# Fitting a nanobody to MrfJ

A phenylalanine projects from a helix near the N-terminus of MrfJ, the bacterial protein that is our target. The surface around it mixes aromatic, polar and charged side chains. Every verdict on binding here comes from a prediction, and the structures too are computed rather than measured.

Target sequence: METEYIYFCVGTRIKEKRKYLGLSIVRLAEDMGITQQQFNRYERGTSRISIHYLMYLAEMFHVPVDYFFDQE

Starting nanobody: QVQLQESGGGLVQAGGSLRLSCAASGFTYRIIIMGWYRQAPGKEREFVAAINLSGDTVYADSVKGRFTISRDNAKNTVYLQMNSLKPEDTAVYYCAALSFSSYSYSDYWGQGTQVTVSS

The two are predicted to dock like this:
């Protein structure tokens, strides 16, 4: 339960930052070596994103990786 | 000034229903997640349900199938429909919101509304 909520929040933060930056799911998924469907699952929090993907997204979004977890 | 105002709490018999509302006002940035937590006397606050701008939802296992969260984005309002209520659901229910700025997040809490389920 707590884990589901954590990935829900992480996924929402990914989606909203990606949209704010105008970045393409197609391009990001391609760079990550995953399908668009898998990227969508990460954004919805229905799949548990791996740390190395979060590190990649942090780099692309120009934020520290704890951005996806911190509320402050 | 940022405010979250809960309403809809009260006393209800076991098996009954209540609908909570939480209206958000004073936010400059988009509210990307809204949700509900609850705290019974002497216990830690626990997660109940959350919904994001896309309409995705997540529920605590203890309320799945009984509670439904929804939101009206035009009104910045979230609702919690609570059915098949049990005495264990007795708690103060807090609304929470996560807003997004260009580089950070901020969370906000309401003052709470009491829900009491009599056996």
């Amino acid at each position: 339960m707590e884990t589901e909520y954590i990935y829900f929040c992480v996924g929402t933060r990914i989606k909203e930052k990606r949209k704010y930056l105008g970045l393409s799911i197609v391009r990001l998924a391609e760079d990550m070596g995953i399908t668009q469907q898998q990227f969508n699952r990460y954004e919805r929090g229905t799949s548990r994103i791996s740390i190395h993907y979060l590190m990649y997204l942090a780099e692309m979004f120009h934020v520290p990786v704890d951005y996806f977890f911190d509320q402050e | 000034q940022v405010q979250l105002q809960e309403s809809g709490g009260g006393l209800v018999q076991a098996g009954g229903s209540l609908r909570l509302s939480c209206a958000a006002s004073g936010f400059t940035y988009r509210i990307i997640i809204m949700g509900w937590y609850r705290q019974a006397p002497g216990k830690e606050r626990e997660f109940v349900a959350a919904i994001n701008l896309s309409g995705d939802t997540v529920y605590a296992d203890s309320v799945k199938g009984r509670f439904t969260i929804s939101r009206d984005n035009a009104k910045n309002t979230v609702y919690l429909q609570m059915n098949s209520l049990k005495p264990e659901d007795t708690a103060v229910y807090y609304c929470a919101a996560l807003s997004f700025s260009s580089y950070s997040y901020s969370d906000y809490w309401g003052q709470g509304t009491q829900v009491t389920v009599s056996s």

Residues are numbered sequentially along each chain, not by an antibody scheme. In the starting model, the nanobody's first two binding loops, CDR1 and CDR2, meet target Phe8, Cys9, Thr12 and Glu16. Its framework covers target Tyr5, and CDR3 reaches target Arg13, Lys17, Tyr20, Tyr67 and Gln71. Each step mutates the best nanobody so far, called the parent sequence, and is compared with it.

## CDR1, CDR2 and the helix they face

Step 1. What does threonine in place of Asn52 do in CDR2?

Result: The variant comes out far behind in the prediction. Asn52 rests against target Phe8 and hydrogen-bonds to target Thr12. Threonine is shorter and branched, so it may be unable to reach the same partners, but the model cannot place the variant reliably.

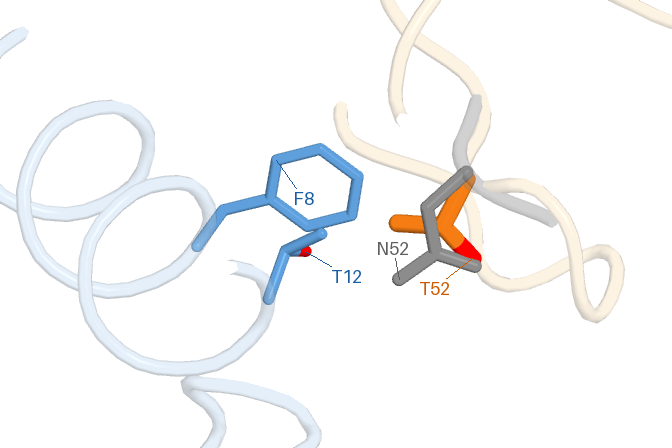
Threonine (orange) in place of Asn52 (gray), overlaid on the parent's pose beside target Phe8 and Thr12 (blue). Throughout, dashed lines are the polar contacts of just the one model drawn; the discussion ignores those that don't recur across predictions.

Step 2. What if threonine in place of Asn52 is joined by tyrosine in place of Leu98 in CDR3?

Result: The predicted effect is again strongly negative, with no dependable binding geometry. Leu98 only grazes target Arg13, and a larger ring there fails to rescue a mutation that is already costly alone.

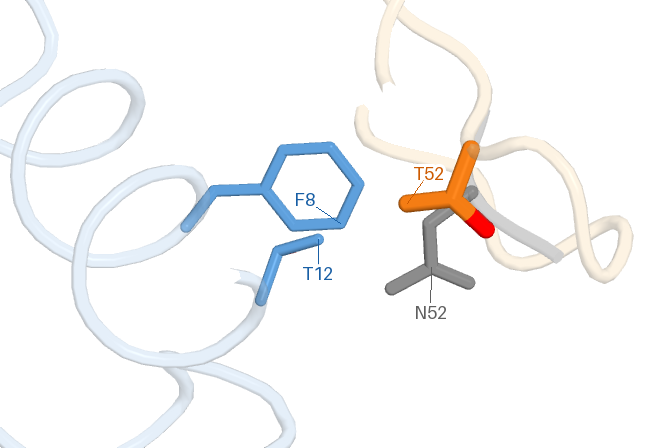
Threonine in place of Asn52, with target Phe8 and Thr12.

Step 3. How does the nanobody fare with arginine in place of Ile32 and proline in place of Asp56?

Result: It underperforms badly in silico. Ile32 in CDR1 lies against target Thr12 and Glu16, and Asp56 in CDR2 against target Arg44. The variant's placement is uncertain; arginine may crowd the helix, or proline may distort its loop.

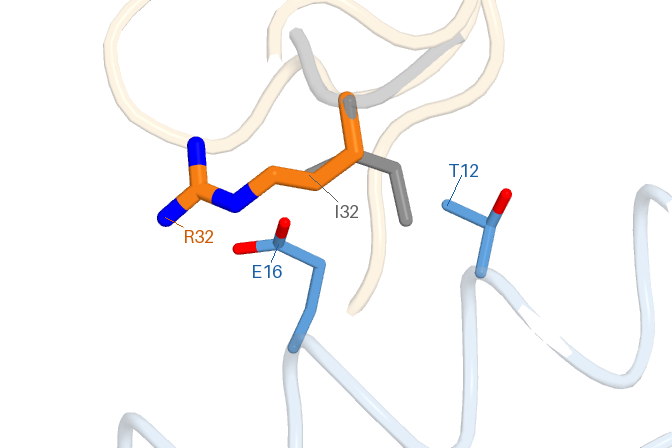
Arginine in place of Ile32, overlaid on the parent's pose near target Thr12 and Glu16.

Step 4. What follows from tryptophan in place of Ile33 and glutamate in place of Tyr105?

Result: The pair is computed to be highly unfavorable. Ile33 in CDR1 nestles among target Phe8, Cys9 and Thr12, while Tyr105 in CDR3 hydrogen-bonds to the target's Arg13 backbone and Tyr67. No trustworthy new contacts emerge. Tryptophan may be too bulky, though glutamate could also contribute.

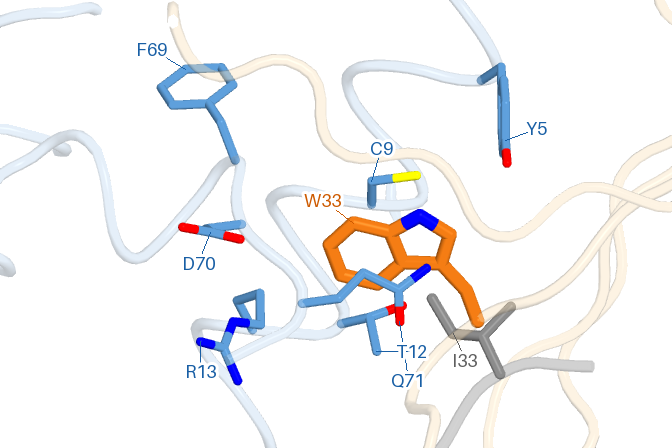
Tryptophan in place of Ile33, with target residues including Cys9, Thr12 and Arg13.

Step 5. What about glutamine in place of Ile32, with leucine in place of Asp107 in CDR3?

Result: The prediction is essentially level, and the parent sequence stays. Gln32 keeps the contact with target Glu16 but loses target Thr12. Leu107 meets target Glu72, whereas aspartate only brushed target Gln71. Elsewhere, binder Asp56 gains a salt bridge to target Lys15 and binder Phe100 moves from target Lys17 and Tyr20 to Thr12, so gains and losses may cancel.

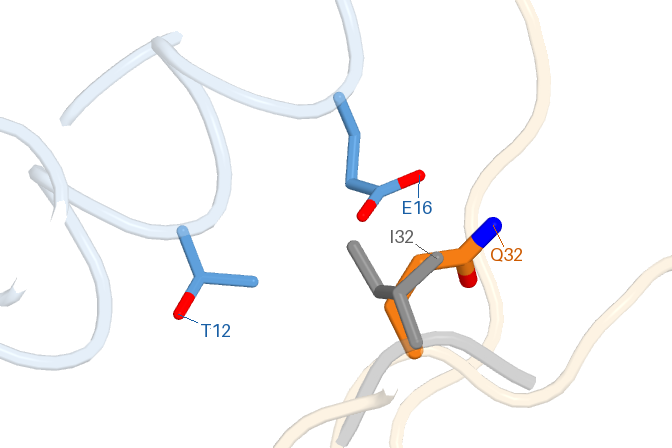
Glutamine in place of Ile32, beside target Thr12 and Glu16.

Step 6. Where do arginine in place of Asn52 and asparagine in place of Asp107 leave the design?

Result: It comes out behind in the prediction, without a reliable pose. Arginine is probably too long to copy the hydrogen bond from Asn52 to target Thr12. Asp107 has little contact to lose, but its share is not isolated.

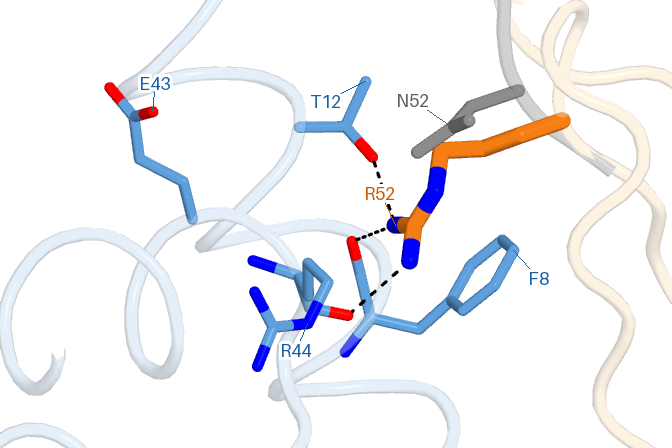
Arginine in place of Asn52, with target Phe8, Thr12, Glu43 and Arg44.

Step 7. What happens with arginine in place of Ile32 and tyrosine in place of Ser102?

Result: The predicted effect is negative. In the parent, Ser102 in CDR3 touches target Tyr20 and makes a backbone hydrogen bond to target Lys17. Arg32 could in principle pair with target Glu16, yet neither variant carrying it settles into a convincing complex.

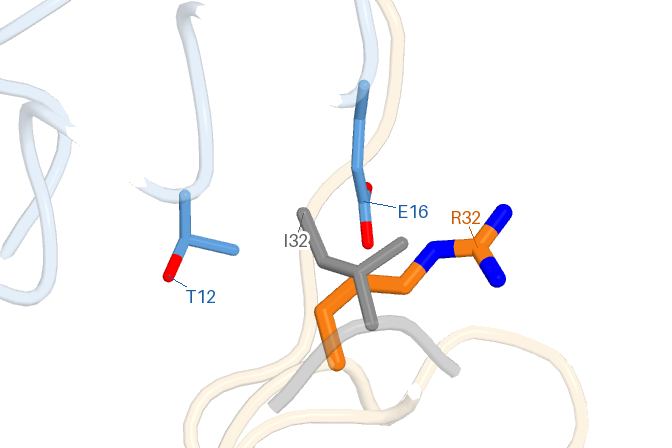
Arginine in place of Ile32, beside target Thr12 and Glu16.

## CDR3 near target Arg13

Step 8. How do valine in place of Leu98 and leucine in place of Tyr105 compare with the parent sequence?

Result: The variant outperforms it in silico, and both mutations carry forward. Position 98 still only skims target Arg13. Leu105 gives up tyrosine's hydrogen bonds and lies against target Arg13, Asp70 and Gln71. Leucine may suit the carbon portions of these side chains, though either mutation could supply the gain.

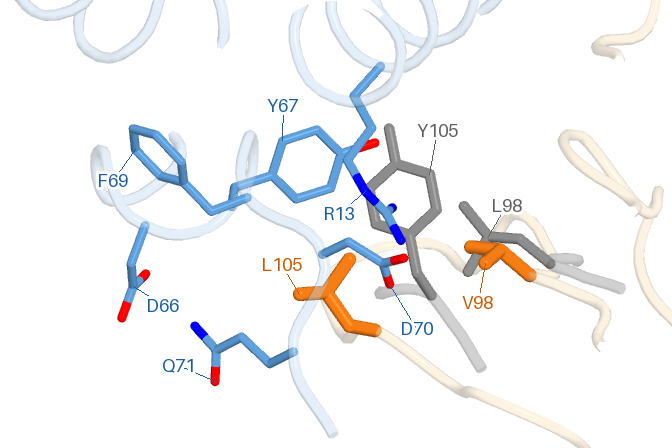
Leucine in place of Tyr105 and valine in place of Leu98, with target Arg13, Tyr67, Asp70 and Gln71.

## The patch around target Phe8 and its flanks

Step 9. What comes of tyrosine in place of Ile33 and tryptophan in place of Val58?

Result: This design falls far behind in the prediction. Ile33 and CDR2's Val58 both touch target Phe8, and Val58 also meets target Glu4 and Tyr5. Two large rings may overfill this close fit, though the new arrangement is too uncertain to read.

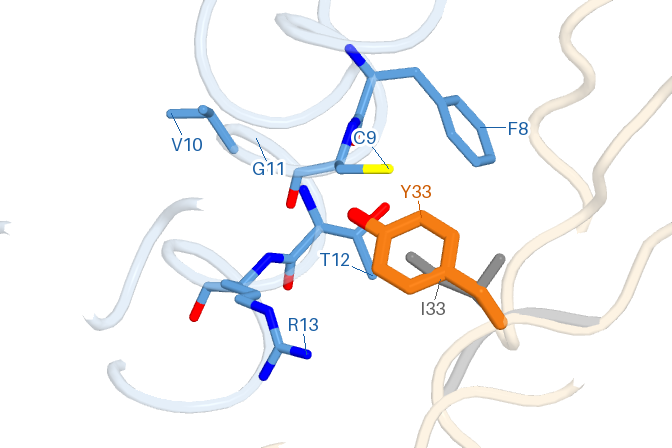
Tyrosine in place of Ile33, overlaid on the parent's pose along target Phe8 to Arg13.

Step 10. What is the effect of tyrosine in place of Asn52 with isoleucine in place of Asp56?

Result: The change is computed to be very unfavorable, and no clear pose emerges. It removes both the amide that bonds to target Thr12 and an acid lying against target Phe8 and Arg44. Greater hydrophobicity seems a poor substitute for these polar groups.

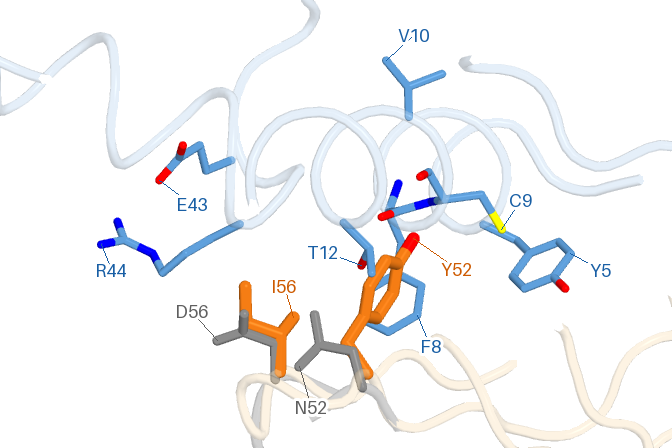
Tyrosine in place of Asn52 and isoleucine in place of Asp56, overlaid on the parent's pose near target Phe8, Thr12 and Arg44.

Step 11. And lysine in place of Asp56, together with tyrosine in place of Ser101?

Result: The variant underperforms by a wide margin in silico and cannot be positioned with confidence. Lys56 would bring positive charge toward target Arg44, suggesting repulsion. Ser101 in CDR3 hardly reaches target Tyr67, and what tyrosine does there is unknown.

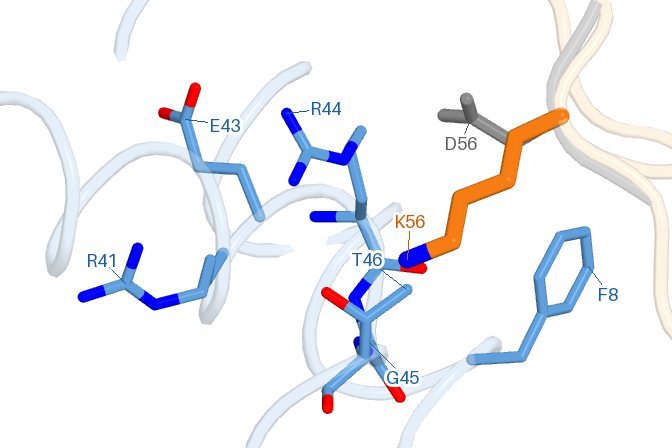
Lysine in place of Asp56, overlaid on the parent's pose near target Phe8, Arg41 and Arg44.

Step 12. What does glycine in place of Tyr103 do in CDR3?

Result: The predicted effect is neutral, so the mutation is not kept. Tyrosine makes only glancing contact with target Tyr67, while glycine forms a backbone hydrogen bond to target Lys17. The ring appears dispensable in this parent.

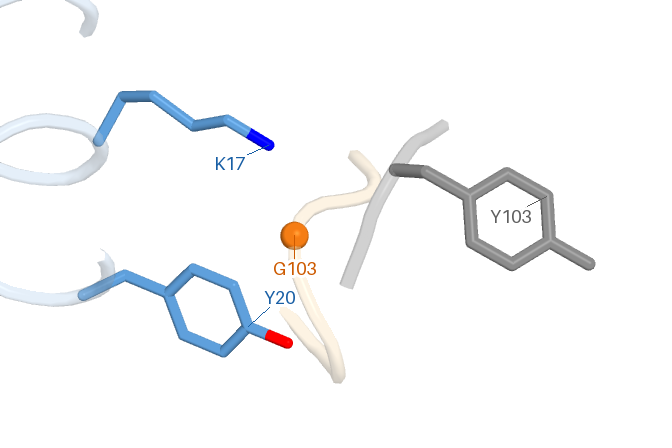
Glycine in place of Tyr103, with the parent overlaid on the new pose near target Lys17 and Tyr20.

Step 13. How does CDR1 respond to lysine in place of Arg30 and glutamate in place of Ile33?

Result: The prediction puts this variant far behind, with no credible pose. In the parent, Arg30 forms a salt bridge with target Glu16. Lysine keeps the charge but perhaps not the reach, while Glu33 would probably bury a charge against target Phe8 and Cys9.

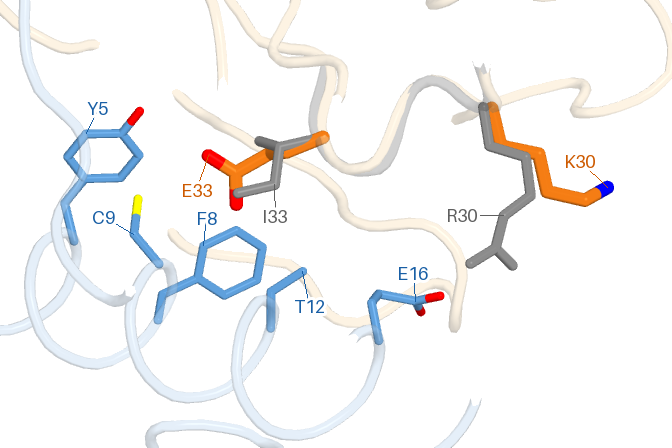
Glutamate in place of Ile33 and lysine in place of Arg30, overlaid on the parent's pose near target Phe8, Cys9, Thr12 and Glu16.

## Between the helix and the target's tail

Step 14. What happens when CDR3 takes aspartate in place of Phe100 and arginine in place of Asp107?

Result: The pair is computed to be favorable and enters the parent sequence. Position 100 trades contacts with target Glu16, Lys17 and Tyr20 for a salt bridge to target Arg13. Asp107 sat near the like charge of target Asp70; arginine forms a salt bridge with it and touches target Glu72. Both mutations match charges, and either may account for the gain.

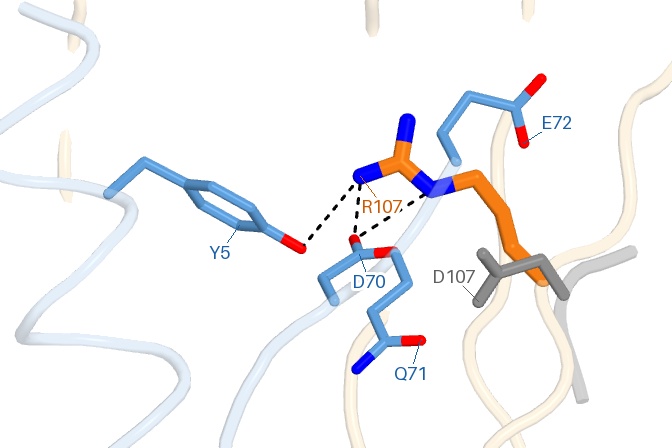
Arginine in place of Asp107, with target Tyr5, Asp70, Gln71 and Glu72.

Step 15. What about lysine in place of Arg30 with tyrosine in place of Asp100?

Result: The design underperforms in silico. Lys30 makes no lasting contact, and Tyr100 leaves target Arg13 to hydrogen-bond with target Tyr67. That bond apparently cannot repay the lost salt bridges to target Glu16 and Arg13.

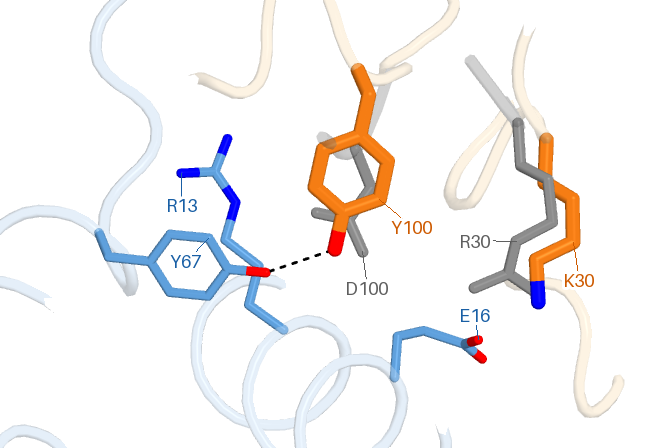
Tyrosine in place of Asp100 and lysine in place of Arg30, with target Arg13, Glu16 and Tyr67.

Step 16. How do leucine in place of Ile33 and isoleucine in place of Ala50 fare?

Result: Their predicted effect is negative. Position 33 still meets target Phe8, Cys9 and Thr12, and position 50 in CDR2 still meets target Tyr5 and Phe8. The contacts do not explain the loss, although shape or crowding might.

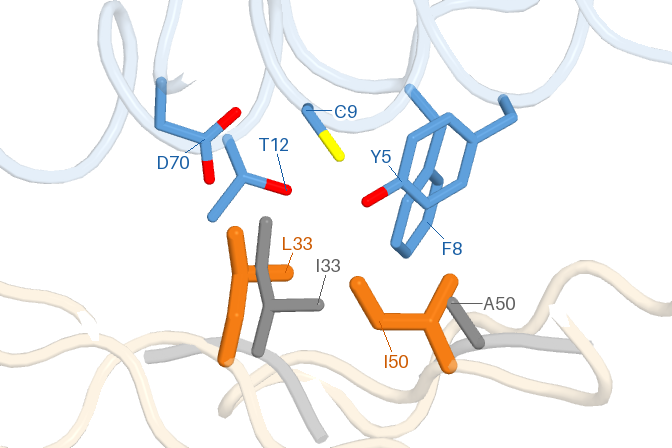
Leucine in place of Ile33 and isoleucine in place of Ala50, with target Tyr5, Phe8, Cys9 and Thr12.

Step 17. What does serine in place of Val98 do?

Result: It comes out ahead in the prediction and is carried forward. Valine scarcely touches target Tyr5, Arg13 and Asp70, whereas serine hydrogen-bonds to target Tyr5 and Asp70. Binder Leu105 and Arg107 also gain backbone-to-backbone bonds with target Gln71. A small hydroxyl seems to suit these polar surroundings and may let the tail settle closer.

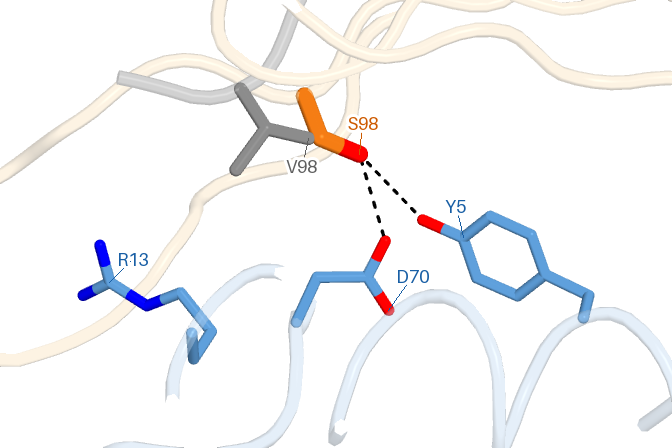
Serine in place of Val98, with target Tyr5, Arg13 and Asp70.

Step 18. What follows from glycine in place of Tyr103 combined with isoleucine in place of Ser106?

Result: The predicted effect is positive, and both join the parent sequence. Position 103 exchanges contact with target Pro64 for a backbone hydrogen bond to target Arg13. Position 106 only brushes target Gln71, before and after. Glycine alone was neutral in an earlier parent, so the gain could reflect the altered loop, the isoleucine, or both.

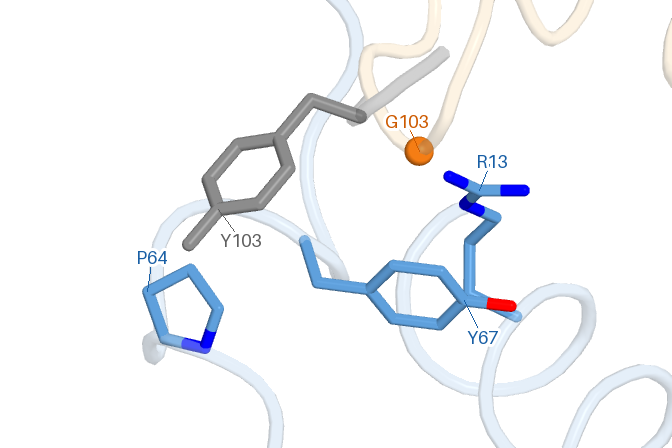
Glycine in place of Tyr103, with target Arg13, Pro64 and Tyr67.

Step 19. Where do isoleucine in place of Val58 and phenylalanine in place of Gly103 lead?

Result: They are computed to be strongly unfavorable. Ile58 keeps valine's contacts with target Glu4 and Phe8. Phe103 loses the backbone bond to target Arg13 and only grazes target Tyr67. Lost loop flexibility or crowding at position 58 could be responsible.

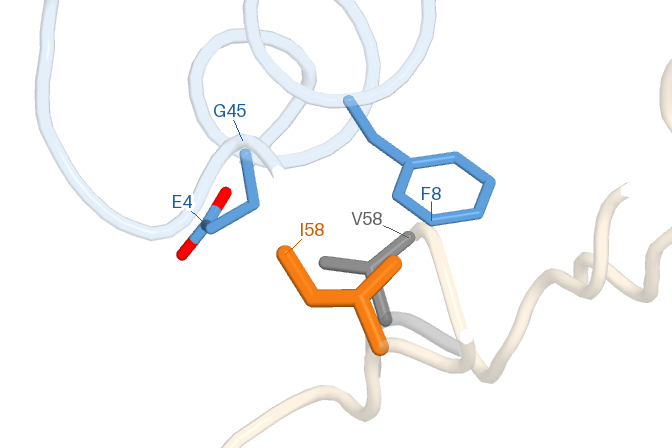
Isoleucine in place of Val58, with target Glu4, Phe8 and Gly45.

## The whole interface

The best design is the one from step 18, which comes out far ahead of the start in the prediction and has a confidently modelled interface. Its new residues all lie in CDR3: Ser98, Asp100, Gly103, Leu105, Ile106 and Arg107.

Final nanobody: QVQLQESGGGLVQAGGSLRLSCAASGFTYRIIIMGWYRQAPGKEREFVAAINLSGDTVYADSVKGRFTISRDNAKNTVYLQMNSLKPEDTAVYYCAASSDSSGSLIRYWGQGTQVTVSS

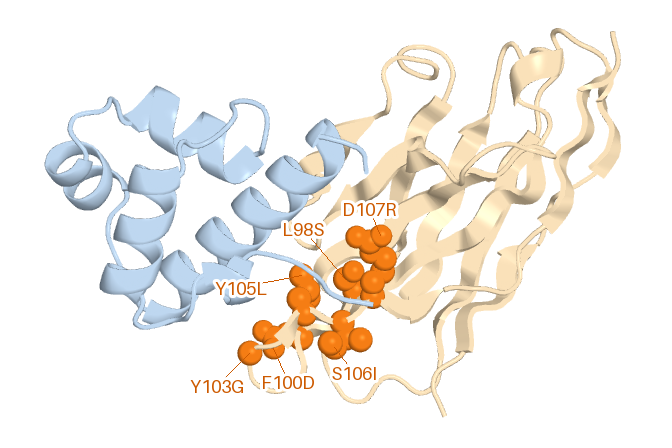
The final complex, with the target pale blue, the binder pale orange and side chains that differ from the start as orange spheres.

Against the target helix bearing Phe8 and Thr12, the predictions favor keeping the binder's compact hydrophobic Ile33, Ala50 and Val58, with Asn52 supplying a hydrogen bond. Around this patch they favor complementary charges: binder Arg30 with target Glu16, binder Asp56 with target Lys15, binder Asp100 with target Arg13, and binder Arg107 with target Asp70 and Glu72. In CDR3 they prefer a small hydroxyl at 98, glycine at 103 and an aliphatic side chain at 105.

They argue against replacing Asn52, putting rings or charge at 33, adding bulk at 50 or 58, and placing positive charge at 32 or 56. The preferences for Asn52 and Ser98 rest on single mutations, while the others come from paired changes and are less certain.